# Shaping a minibinder against an archaeal DUF1922 protein

Our target is a DUF1922 domain-containing protein from Candidatus Bathyarchaeota archaeon.

Target sequence: MKKGKGFRKRGLNVTITHIVRCIRCGELLLAKNEQETRTCPYCGNRILIEKTQKVASAQSAYEASVLLRKMKEETAARKNLTADRGS

Starting binder: SARDVIIDVFSEVLDQNKVKGVQDLIKQIRKAVANAKGKKDLKRRLKRIMRKALVENGKMPPQQQDDDSDAGFPQEVRDATAAVDYNMGN

Every structure and binding outcome here is a computational prediction, not a measurement.

## Variant 1

We begin with V5D and D8M, which give a far poorer predicted binder than our reference, the starting design. Binder V5 lies against target S65, L68 and R69, while binder D8 forms a salt bridge with R38 and a hydrogen bond to the L30 backbone. Methionine cannot make that salt bridge, but with no reliable placement for the variant, the cause stays uncertain.

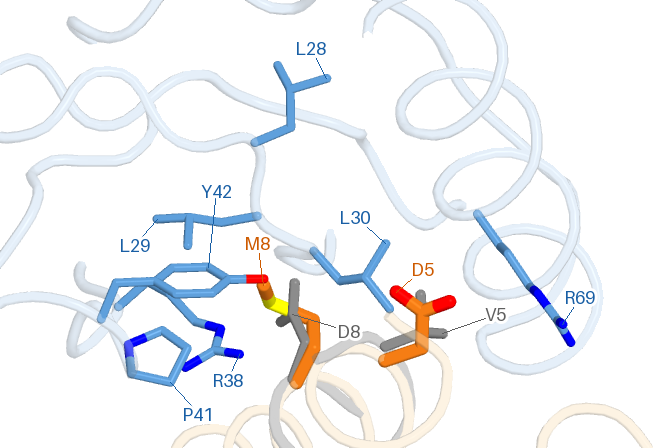
D8M and V5D near target L30, R38 and R69, with old side chains gray, new ones orange and target residues blue. Each close-up shows one of several predicted models, with close polar atoms joined by dashes; the description keeps to bonds found in a majority of the models.

## Variant 2

Together, I7G, E12T, Q16N and Q23Y are predicted to diminish binding. T12 gives up the salt bridge to target K32 and the packing on L30, though it hydrogen-bonds to R38. N16 only grazes K32, and Y23 trades a hydrogen bond to target G44 for packing. Shorter side chains may reach K32 poorly, and glycine may loosen the first helix.

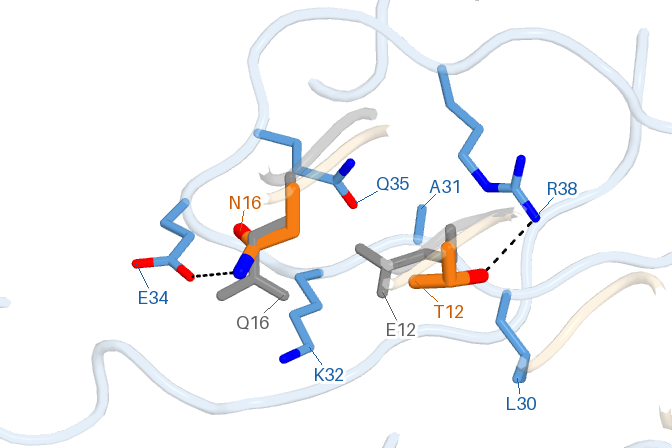
E12T and Q16N beside target L30, K32 and R38.

## Variant 3

Next come D8W and E12Y, expected to hurt badly. The binding arrangement becomes uncertain, so we reason from the reference: both swaps remove acids that pair with target R38 or K32, and tryptophan may crowd the site around L29 and L30.

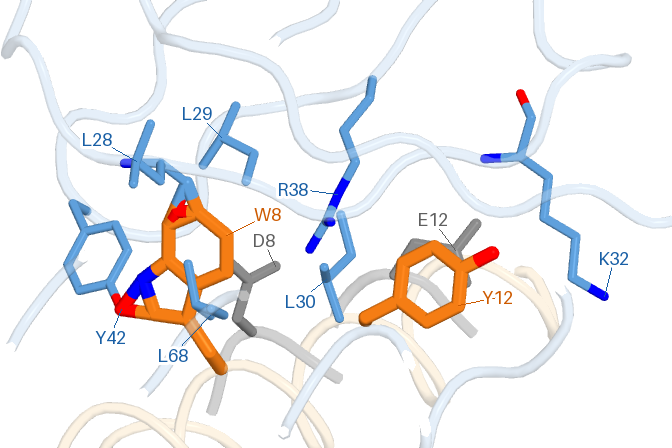
D8W and E12Y with target L29, L30, K32 and R38.

## Variant 4

With D4Y, D15S, I26V and A83I, we get a much poorer predicted binder, again without a dependable structure. Binder D15 normally pairs with target R38 and hydrogen-bonds to T39, while I26 covers T39 and P41. Shortening them could weaken this patch, though we cannot single out a swap.

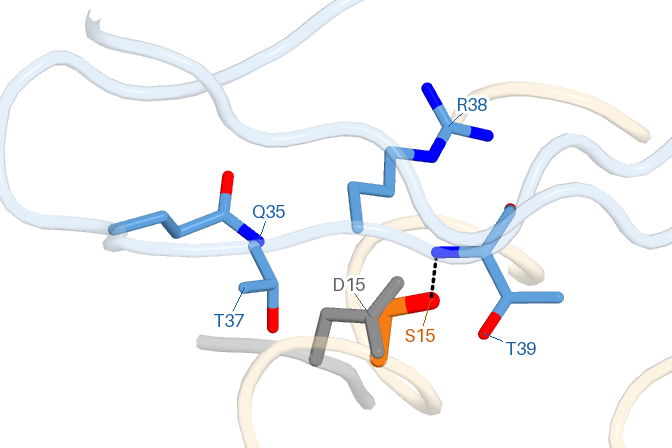
D15S beside target R38 and T39.

## Variant 5

V5I and E12D leave predicted binding about unchanged. I5 still lies on target L68 and R69, now touching K72 instead of S65. D12 loses L30 but forms salt bridges with K32 and R38. Gains and losses may balance, and we keep the reference.

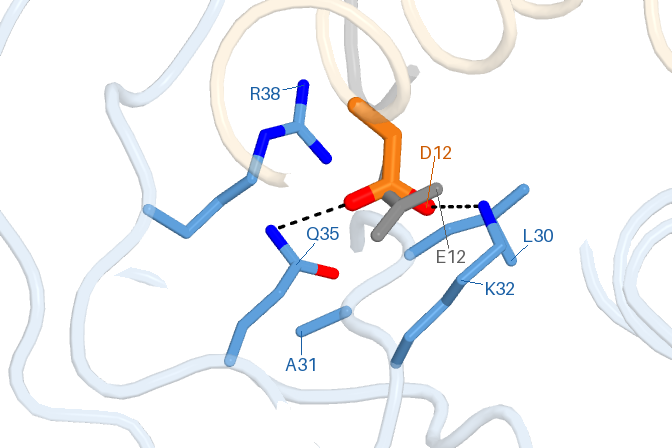
E12D among target K32, Q35 and R38.

## Variant 6

The combination D4N, D8N, E12Y and Y86L is expected to hurt. N8 hydrogen-bonds to target R38, Y42 and the backbone of L28 and L30, and Y12 spreads over T17, L30, A31, K32 and A61. Yet neither can form the old salt bridges, suggesting that these new contacts do not repay the lost charges.

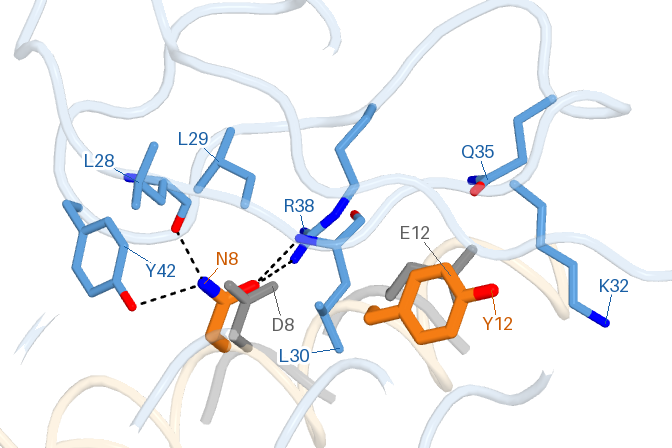
D8N and E12Y near target L28, L30, K32 and R38.

## Variant 7

Now take E12M and N87F, which are predicted to boost binding. M12 surrenders the salt bridge to target K32 but nestles against T17, L30, A31, K32 and R38. In the binder's fourth helix, F87 replaces a backbone hydrogen bond to target R69 with packing on S65, V66 and R69. Burying nonpolar surface at either site could explain the gain. Both swaps enter the reference.

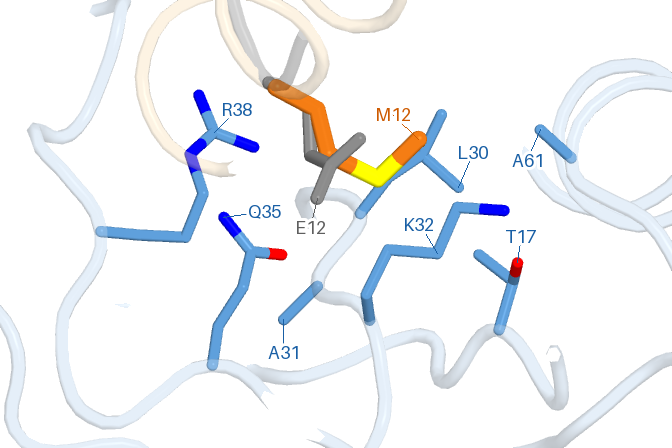
E12M against target T17, L30, A31 and K32.

## Variant 8

V9Y alone makes a better predicted binder. Where valine reaches only target L30, tyrosine also meets A61, Y62 and S65. The ring plausibly fills space between the target's strand and helix, and we carry it forward.

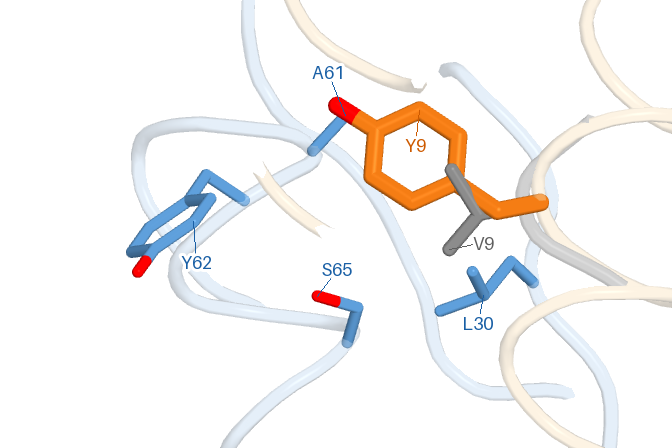
V9Y with target L30, A61, Y62 and S65.

## Variant 9

D4I, V5S, I26W and Y86L are predicted to diminish binding sharply. S5 scarcely reaches the target helix, I4 moves from target Y42 to K72, and W26 leaves T39 while gaining Y42. Binder D8, although unchanged, abandons R38 and the L30 backbone to pair with K72. The first helix appears to slip out of position.

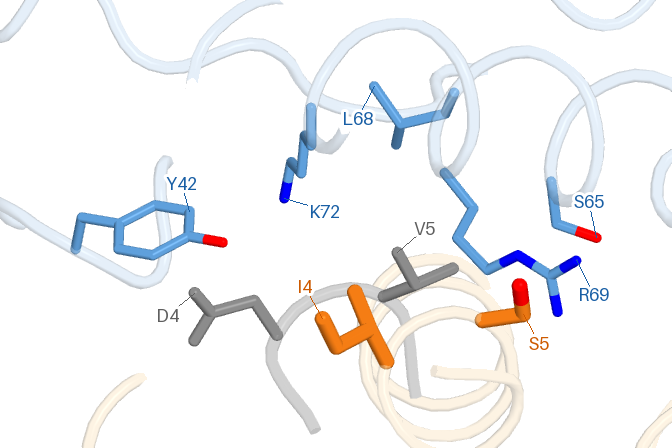
V5S and D4I near target Y42, S65, R69 and K72.

## Variant 10

A far poorer predicted binder comes from M12N, Q16E, E76A and F87Y. E16 gains a salt bridge to target K32, and Y87 hydrogen-bonds to S65 and the V66 backbone. But N12 no longer packs on A31 or K32, and the binder's packing on V66 disappears. Polar bonds seem a weak substitute for nonpolar coverage here.

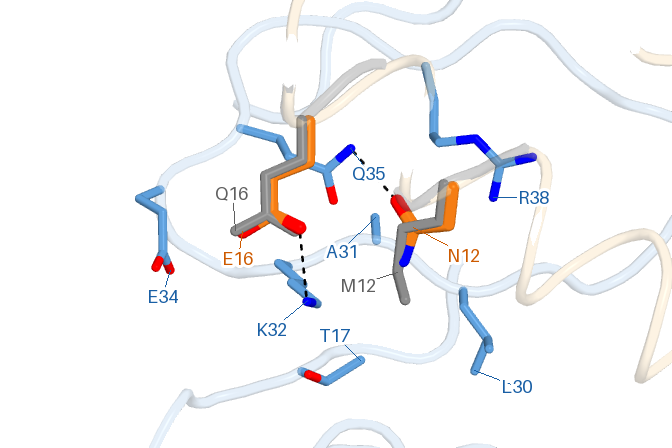
M12N and Q16E beside target L30, A31, K32 and Q35.

## Variant 11

V5E, Y9A, M12F and Q16L are expected to help. E5 keeps packing on target L68 and R69 and adds salt bridges to R69 and K72. F12 covers L30, A31, K32 and Q35, while L16 exchanges hydrogen bonds for packing along K32, E34 and Q35. A9 gives up most of the tyrosine's contacts, so that ring is dispensable in this combination. No swap earns individual credit, and the whole set enters the reference.

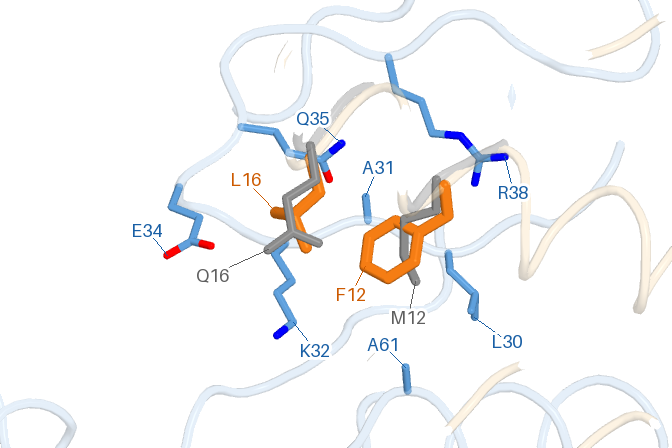
M12F and Q16L along target L30, K32, E34 and Q35.

## Variant 12

On its own, L16V is predicted to diminish binding. Valine retains target Q35 but loses K32 and E34, and binder F12 loses Q35. Leucine's extra reach probably matters for covering this loop.

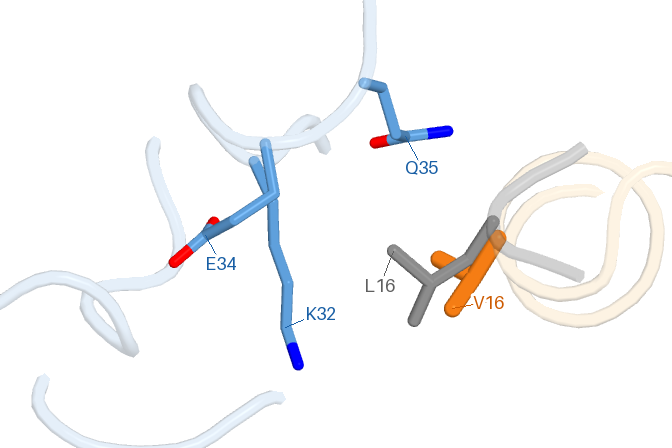
L16V facing target K32, E34 and Q35.

## Variant 13

Swapping in S1G and E5I yields a poorer predicted binder. I5 packs well along the target helix but cannot form salt bridges with R69 and K72, and G1 loses the backbone hydrogen bond to R69. This basic patch seems to reward polar partners.

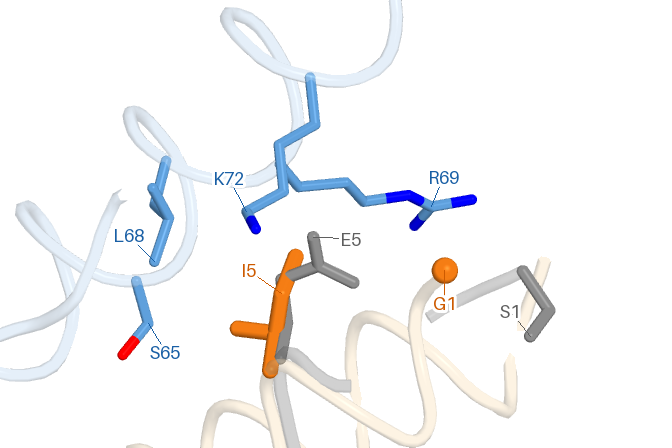
E5I and S1G near target L68, R69 and K72.

## Variant 14

We turn to D4F and E76Q, which are expected to hurt. F4 adds target P41 to its contact with Y42, but Q76 loses the salt bridge to K32, and binder D79 lets go of A61. These losses in the fourth helix may outweigh the added packing.

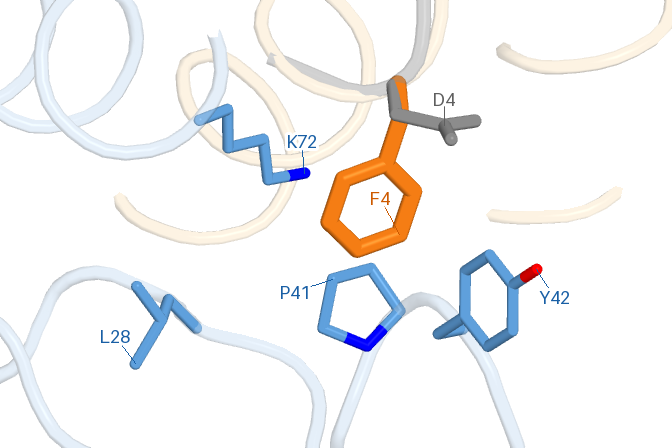
D4F beside target P41 and Y42.

## Variant 15

S1Q, F12D, D15T and D79F are predicted to diminish binding severely, and no trustworthy complex emerges. The swaps remove the ring over target L30, the acid beside R38, and the aspartate that hydrogen-bonds to the backbone of A61 and Y62. Any of these could contribute.

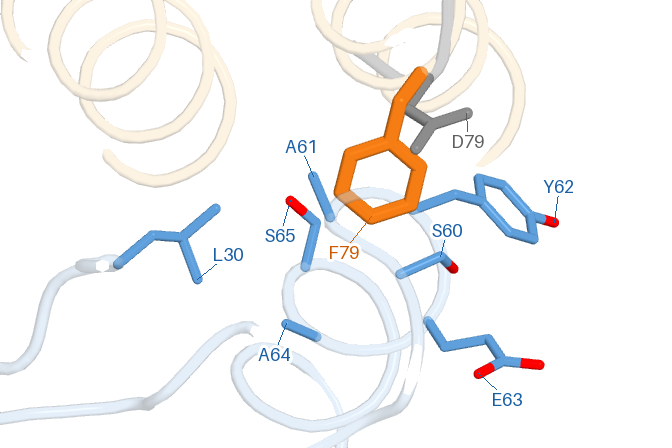
D79F near target A61 and Y62, with the variant laid onto the earlier design's pose.

## Variant 16

E5D with Y86Q is a much poorer predicted binder. D5 preserves the salt bridges to target R69 and K72 but loses its packing, including on L68. Q86 only brushes V66, and binder S1 loses its bond to R69. Charge pairing alone appears insufficient along this helix.

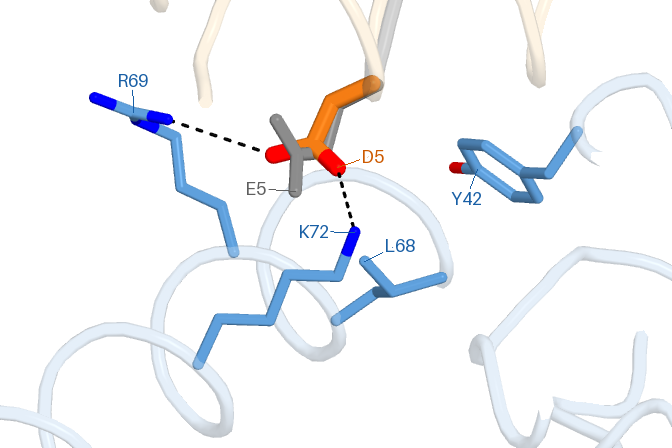
E5D with target L68, R69 and K72.

## What this target wants

The best design is variant 11, a far better predicted binder than the start, with a confidently modelled interface. It carries V5E, V9A, E12F, Q16L and N87F.

Final binder: SARDEIIDAFSFVLDLNKVKGVQDLIKQIRKAVANAKGKKDLKRRLKRIMRKALVENGKMPPQQQDDDSDAGFPQEVRDATAAVDYFMGN

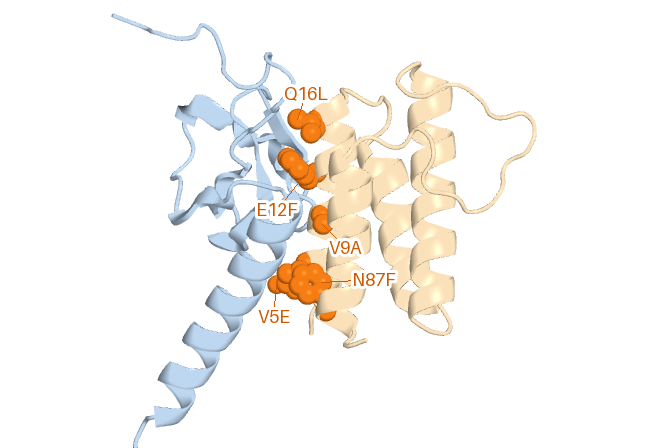
The final complex, with the target pale blue, the binder pale orange and side chains that differ from the start as orange spheres.

The predictions favor a first helix that combines acids with nonpolar side chains. Keep binder D8 against target R38 and the L30 backbone, and D15 beside R38 and T39. At binder position 5, they prefer glutamate, long enough to pack on target L68 while pairing with R69 and K72. Position 12 suits methionine or phenylalanine over target L30, A31 and K32, and position 16 suits leucine along the adjoining loop. At position 9, tyrosine is expected to help in one setting, while alanine suffices in the final one.

In the binder's fourth helix, the predictions favor aromatic Y86 and F87 against target S65, V66 and R69, supported by E76 at target K32 and D79 at the backbone of A61 and Y62.

They argue against shortening L16, replacing D8, or putting small polar residues where positions 5, 12 and 86 now pack. Apart from V9Y and L16V, these lessons come from grouped swaps, so treat them as inferences about what is predicted to bind.